Substitutions in a minibinder against CbpM

The target was the chaperone modulatory protein CbpM from Rhodospirillales.

Target sequence: MPTFDEIIRVHRIERTQLQTWIEQRWVRPTTTAVGYVFDEVDEARITLIQEMRAEFLVNDDALEVVLSLLDQLYATRQALRRIEQAMEALPESVREQIKAILRQPETNE

Starting binder sequence: SNKKLFKRAKRLVEEMEALGSEEPFVVGYLKLALKNLKKAKKEDEGSLPAYTFIFLGFLAVKTAYLIALQ

Computed backbone of the complex, before any changes:
């Protein structure tokens, strides 16, 4: 997994800029005893941020909103995965009851 | 340039389609990317609508890509 210095070299990013994005949590590498390590998702986020800023001229305020929405999408997707996995552990009859309840119109009060 | 950005987005859509993911969020964002790139092609080159559709198409396919990595 690439280190901080390798990311700077490979992605041609200014050192203080990458540090700022980490502090803002725009990029969230794993912290180890010897420093940051970046996975494939981290590198894809760095590339996206660079592309939006340089190619589409998206200002940082708008970029903050985009990255926040992406984070909420990921969290929602992971929550749905956990629910799906929990439902697989249930008896078939219970799963079907839950599915039937989810299909019911919401009752107003 | 709009032409360079369009080609990059289109290439990524093709690469993502070749992976054959059946994940609904990935499939959904790839369809959205294609829809916007098709709209961009119908607009005058260099126009604001063309640029907007390229941006939306690019963002959609990058979203699909990031979802697929996780």
């Amino acid at each position: 997994m690439p280190t901080f210095d390798e990311i700077i070299r490979v992605h041609r990013i200014e050192r203080t800029q990458l540090q700022t994005w980490i502090e803002q949590r725009w990029v969230r590498p794993t912290t180890t005893a010897v420093g940051y390590v970046f996975d494939e998702v981290d590198e894809a986020r760095i590339t996206l941020i660079q592309e939006m800023r340089a190619e589409f001229l998206v200002n940082d305020d708008a970029l903050e909103v985009v990255l926040s929405l992406l984070d909420q999408l990921y969290a929602t997707r992971q929550a749905l995965r956990r629910i799906e996995q929990a439902m697989e552990a249930l008896p078939e009859s219970v799963r079907e009851q839950i599915k039937a309840i989810l299909r019911q119109p919401e009752t107003n009060e | 340039s709009n032409k360079k950005l369009f080609k990059r987005a289109k290439r990524l859509v093709e690469e993502m389609e070749a992976l054959g993911s059946e994940e609904p969020f990935v499939v959904g964002y790839l369809k959205l990317a294609l829809k916007n790139l098709k709209k961009a092609k119908k607009e005058d080159e260099g126009s604001l609508p063309a640029y907007t559709f390229i941006f939306l198409g690019f963002l959609a396919v990058k979203t699909a890509y990031l979802i697929a990595l996780q």

Every structure and outcome here reflects a computed view of the interface, and none was measured in a laboratory.

The first variant carried K62A, and its predicted interface was far worse than that of the starting design, which remained the incumbent, or best design so far. In the binder's third helix, K62 had rested against target L48 and formed a salt bridge with target E51. Alanine has neither the reach nor the charge for this, which may explain why the variant could not be placed reliably on the target.

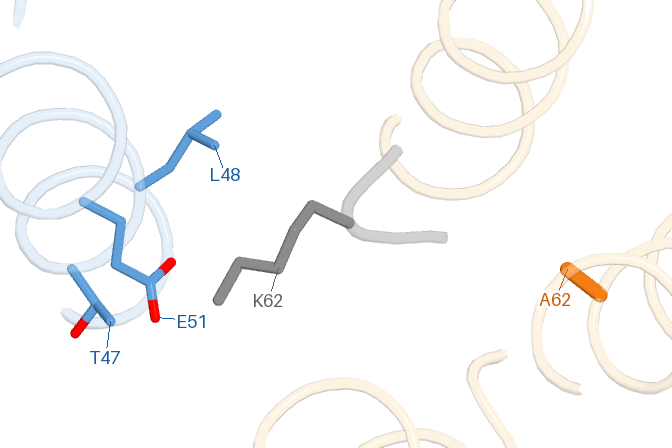
K62A laid onto the earlier design's pose, with the old side chain in gray, the new one in orange, and target T47, L48 and E51 in blue. In every panel, a dashed line is a polar contact in that particular model; only those that persist from model to model count as bonds in the text.

Once F55Y was introduced, the design became a weaker binder in the prediction. Binder F55, also in helix 3, had nestled among target M52, F56 and V58, whereas the variant had no dependable binding position. Tyrosine adds a hydroxyl, probably an awkward group to bury among nonpolar side chains.

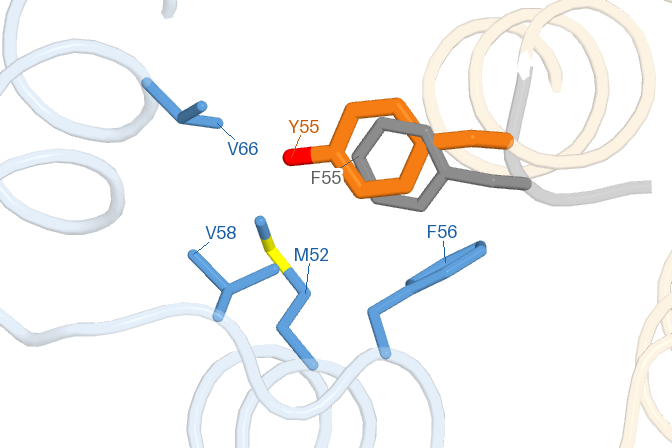
F55Y beside target M52, F56, V58 and V66.

With F25D, predicted binding came out stronger than for the incumbent. In binder helix 2, F25 had lain against target L73 and R77. Aspartate exchanged those contacts for a salt bridge with R77, suggesting that a complementary charge suited this spot better than a ring. Target R77 also gained a hydrogen bond from binder Q70 and lost one with the backbone of binder I67, while Q70 left target V41. F25D was carried forward.

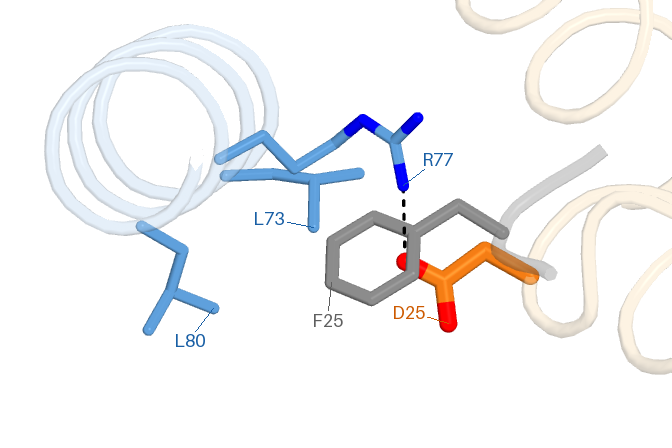
F25D beside target L73, R77 and L80.

The modelled interface for L5H together with T63M was worse than the incumbent's. Binder L5, in helix 1, had touched target E55 and F56, and binder T63, in helix 3, had touched target L70. The variant's placement was uncertain, and the loss could not be assigned to either substitution alone.

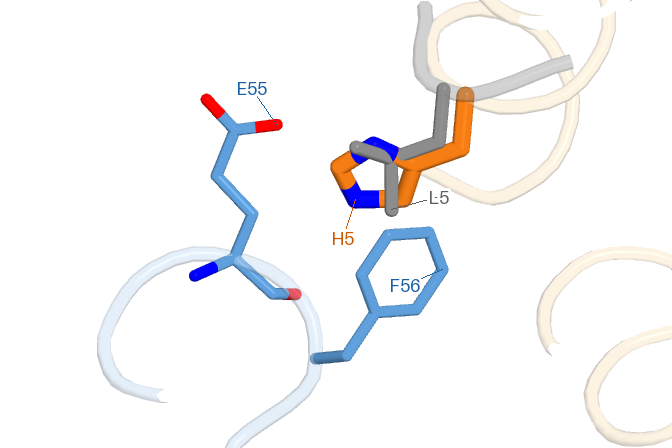
L5H beside target E55 and F56.

Once L5R was introduced, the design became a far tighter binder by prediction. Arginine preserved the contact with target F56 and added a hydrogen bond to the backbone of target E55, plausibly because its long stem can pack while its tip donates hydrogen bonds. Nearby, binder K4 gained a salt bridge with target E55, binder R8 settled against that same glutamate, and binder F58 reached target L48. Binder E23 lost its salt bridge with target R77, and binder T63 and I67 parted from target L70 and L73, respectively. The incumbent now carried F25D and L5R.

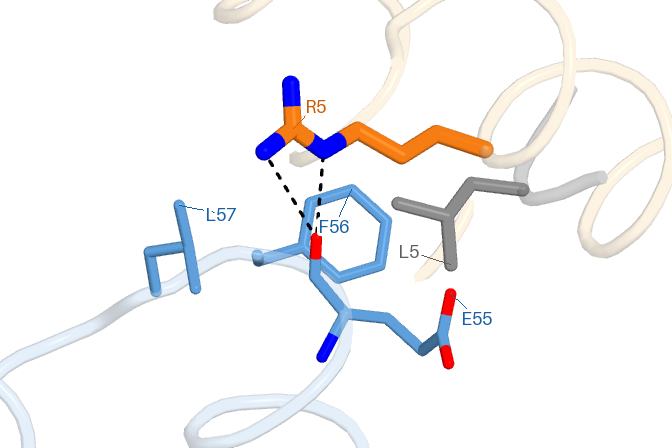
L5R beside target E55, F56 and L57.

With R8L, computed binding came out far weaker than for the incumbent. From binder helix 1, R8 had formed salt bridges with target E51 and E55. The leucine variant found no reliable position, perhaps because it gave up both charge pairs and offered too little surface in exchange.

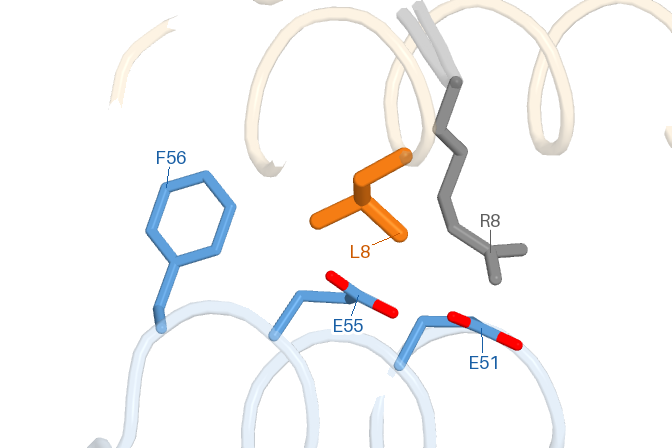
R8L beside target E51, E55 and F56.

F55Y was tried again on the newer incumbent, and its predicted interface was far worse. Binder F55 by now contacted target V66 as well as M52, F56 and V58. Tyrosine again left the complex poorly defined, supporting the inference that this hydrophobic patch had no good place for a hydroxyl.

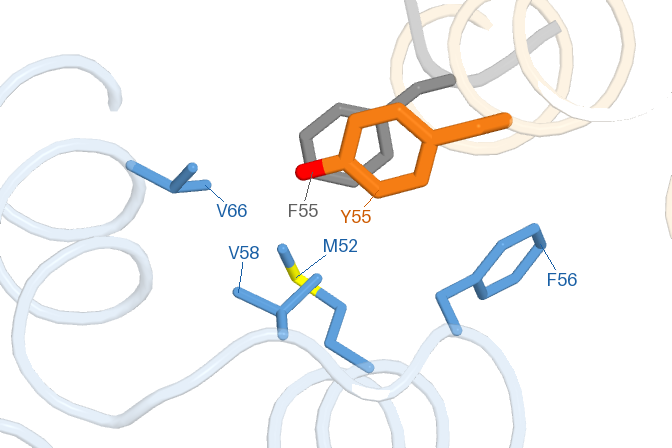
F55Y among target M52, F56, V58 and V66.

Once K62T was introduced, the design was expected to bind far more weakly. No trustworthy arrangement emerged to show the new contacts. Threonine is polar but, like alanine, short and uncharged, so it presumably could not replace a lysine that both lay along target L48 and paired with target E51.

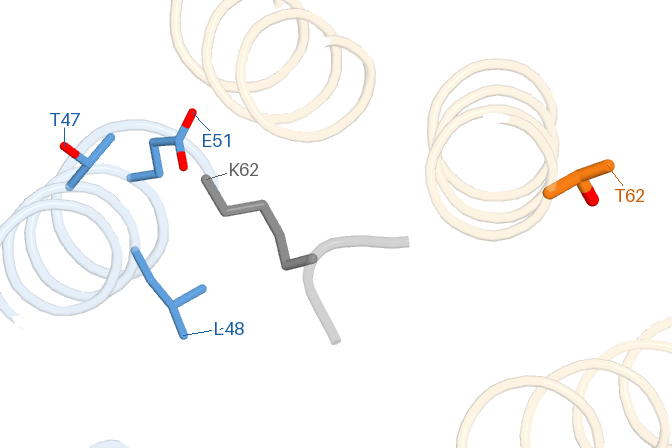
K62T laid onto the earlier design's pose, near target T47, L48 and E51.

With R5L and F55I together, predicted binding came out far weaker than for the incumbent. The first substitution removed the arginine that had bonded to the backbone of target E55. The second put a smaller, branched side chain where a ring had met target M52, F56, V58 and V66. The variant could not be positioned with confidence, and since the return to leucine might have sufficed for the loss, the effect of isoleucine remained unknown.

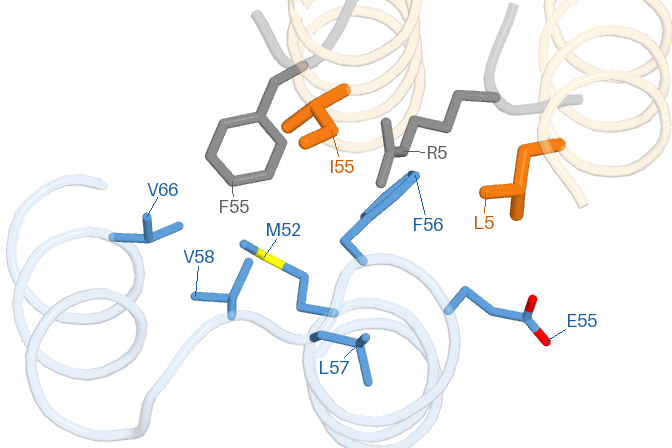
F55I and R5L with target M52, E55, F56, L57, V58 and V66.

The computed interface for Y29E was far worse than the incumbent's. Binder Y29, in helix 2, had leaned on target L73, and the variant had no settled placement. Glutamate was probably a poor partner for that leucine, even though an acid had helped one helical turn away at binder position 25.

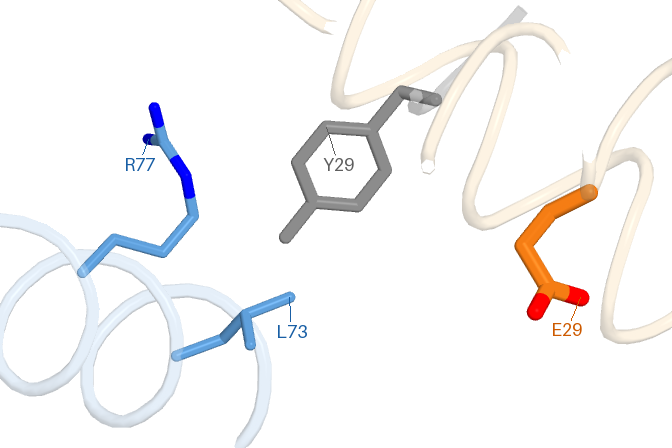
Y29E laid onto the earlier design's pose, near target L73 and R77.

Once R8V was introduced, the design became a far weaker binder in the prediction. As with leucine, no convincing complex formed. Valine is short and neutral, so it likely had nothing to offer in place of arginine's salt bridges to target E51 and E55.

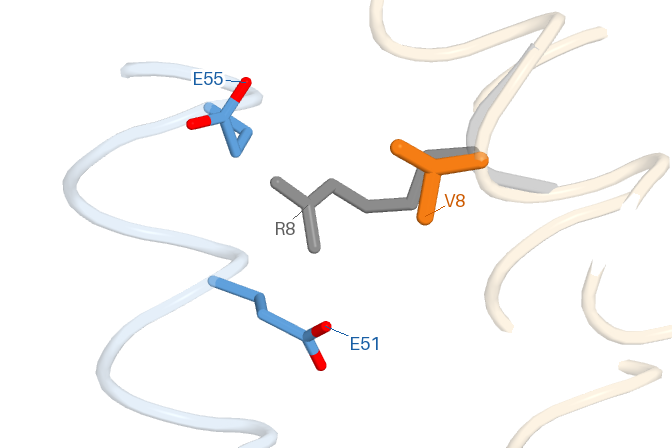
R8V laid onto the earlier design's pose, near target E51 and E55.

With Y65D, modelled binding came out far weaker than for the incumbent. Binder Y65, late in helix 3, had covered target A44, whereas aspartate made no lasting contact. Binder K4 and R8 also lost their interactions with target E55. New contacts from binder E23, T63 and Q70 to target R77, L70 and Y74, respectively, did not compensate. A large side chain may have been needed to reach a residue as small as alanine.

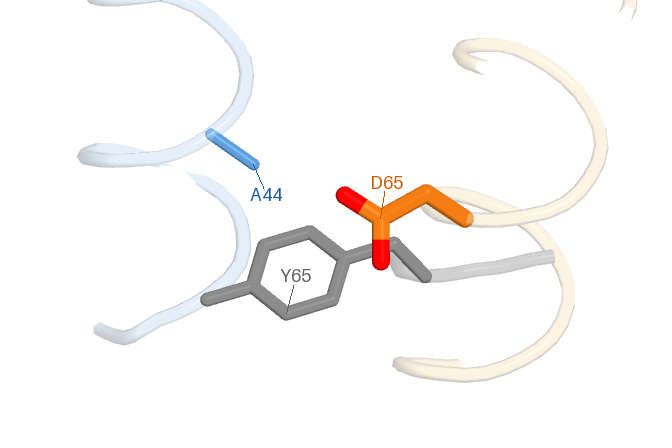
Y65D beside target A44.

The predicted interface for R8F together with A9T was better than the incumbent's. In binder helix 1, F8 lay against target E51 and E55 where arginine had formed salt bridges, and T9 grazed target F56 where alanine had made no steady contact. Binder F58 gained target M52, while binder K4 lost its salt bridge with target E55 and binder Y29 left target L73.

A positive charge at binder position 8 was therefore dispensable in this setting. A broad ring may have covered the glutamates' carbon stems better than leucine or valine could, although no variant separated its effect from that of threonine. Both substitutions joined F25D and L5R in the incumbent.

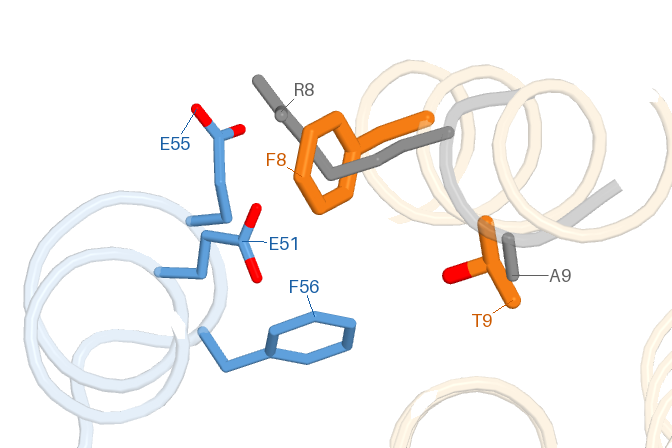
R8F and A9T beside target E51, E55 and F56.

Once T9G and F58E were introduced, the design was predicted to bind far more weakly. Binder F58, in helix 3, had contacted target L48, E51, M52 and F56, while binder T9 had only brushed F56. The variant's position was unresolved. Glutamate would put a negative charge into a largely nonpolar patch beside target E51, and glycine could loosen helix 1, so either might have contributed.

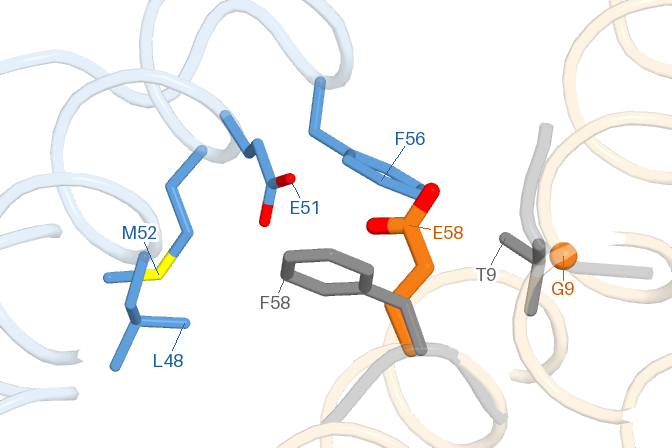
F58E and T9G laid onto the earlier design's pose, near target L48, E51, M52 and F56.

With R5K and N36L, expected binding came out far weaker than for the incumbent. Binder R5 had engaged target F56 and the backbone of target E55, whereas binder N36, in helix 2, had no consistent target contact. No reliable complex emerged. Lysine keeps the charge but may have missed arginine's hydrogen-bond geometry, though an effect of N36L could not be excluded.

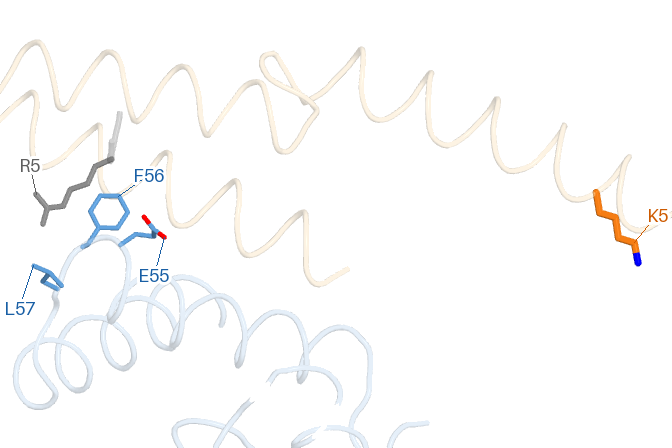
R5K laid onto the earlier design's pose, near target E55, F56 and L57.

The modelled interface for I67R was far worse than the incumbent's. Near the end of binder helix 3, I67 had rested against target R77. A second arginine there might have repelled the target's own, but the variant's placement was too uncertain to show this.

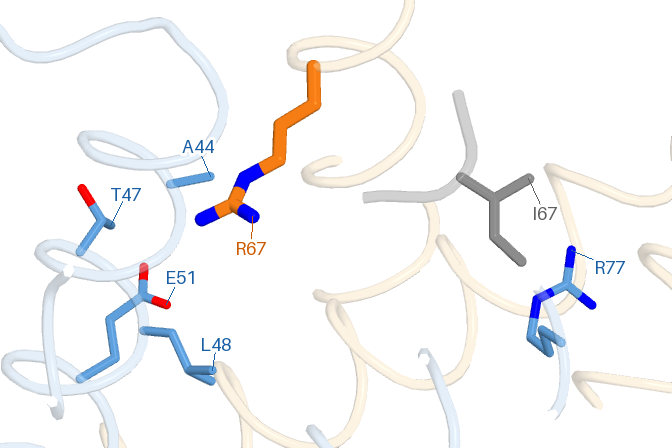
I67R laid onto the earlier design's pose, with target A44, T47, L48, E51 and R77.

Once Y51E was introduced, the design became a far weaker binder by prediction. Binder Y51, in helix 3, had both pressed against target F56 and hydrogen-bonded to its backbone. Glutamate has neither the ring nor the hydroxyl, a plausible reason why the variant lacked a well-defined position.

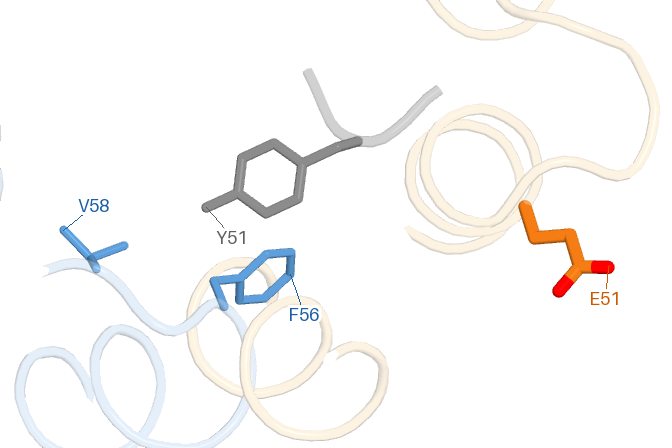
Y51E laid onto the earlier design's pose, near target F56 and V58.

With R5H, predicted binding came out far weaker than for the incumbent. Histidine was tested alone at this position for the first time, and it again gave no dependable complex. It can donate a hydrogen bond, but was probably too short to reach the backbone of target E55 while lying against target F56, as arginine had.

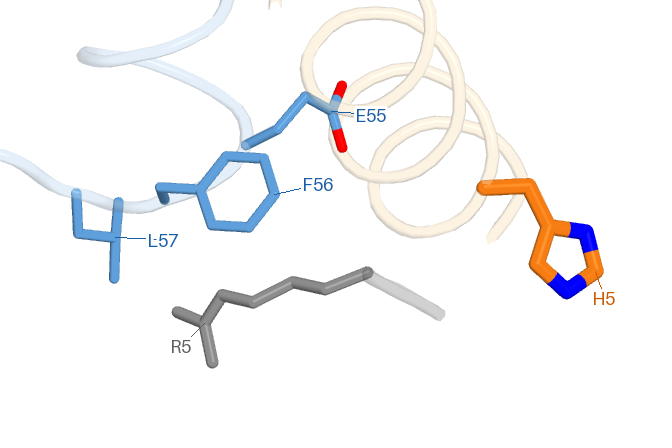
R5H laid onto the earlier design's pose, near target E55, F56 and L57.

The best design overall carried L5R, R8F, A9T and F25D. Its interface was predicted with confidence and ranked far above that of the starting design.

Final binder sequence: SNKKRFKFTKRLVEEMEALGSEEPDVVGYLKLALKNLKKAKKEDEGSLPAYTFIFLGFLAVKTAYLIALQ

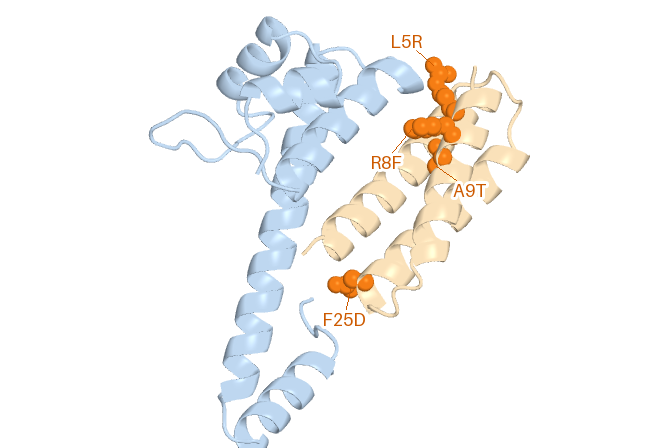
The whole final complex, with the target in pale blue, the binder in pale orange, and the side chains that differ from the start as orange spheres.

Taken together, the predictions favored a binder whose third helix presented aromatic side chains to the hydrophobic surface around target F56. Binder Y51 supplied a ring and a hydrogen bond to the target backbone, F55 met target M52, F56, V58 and V66, and F58 spanned the patch from target L48 to F56, although F58 was only ever changed as part of a pair. Farther along, they favored the long, positive K62 against target L48 and E51, and the large Y65 over target A44. Binder I54, L59, L66 and L69 completed this face but were never varied.

On the flanking helices, the predictions favored arginine at binder position 5 for the backbone of target E55, phenylalanine at position 8 in combination with threonine at 9, and aspartate at 25 opposite target R77. They disfavored a hydroxyl on the ring at binder position 55, short neutral residues at 62, leucine or valine at 8, histidine at 5, arginine at 67, and acids in place of the tyrosines at 29, 51 and 65. Charged side chains were favored where they had a specific polar partner on the target, and rings where the target offered nonpolar surface to cover.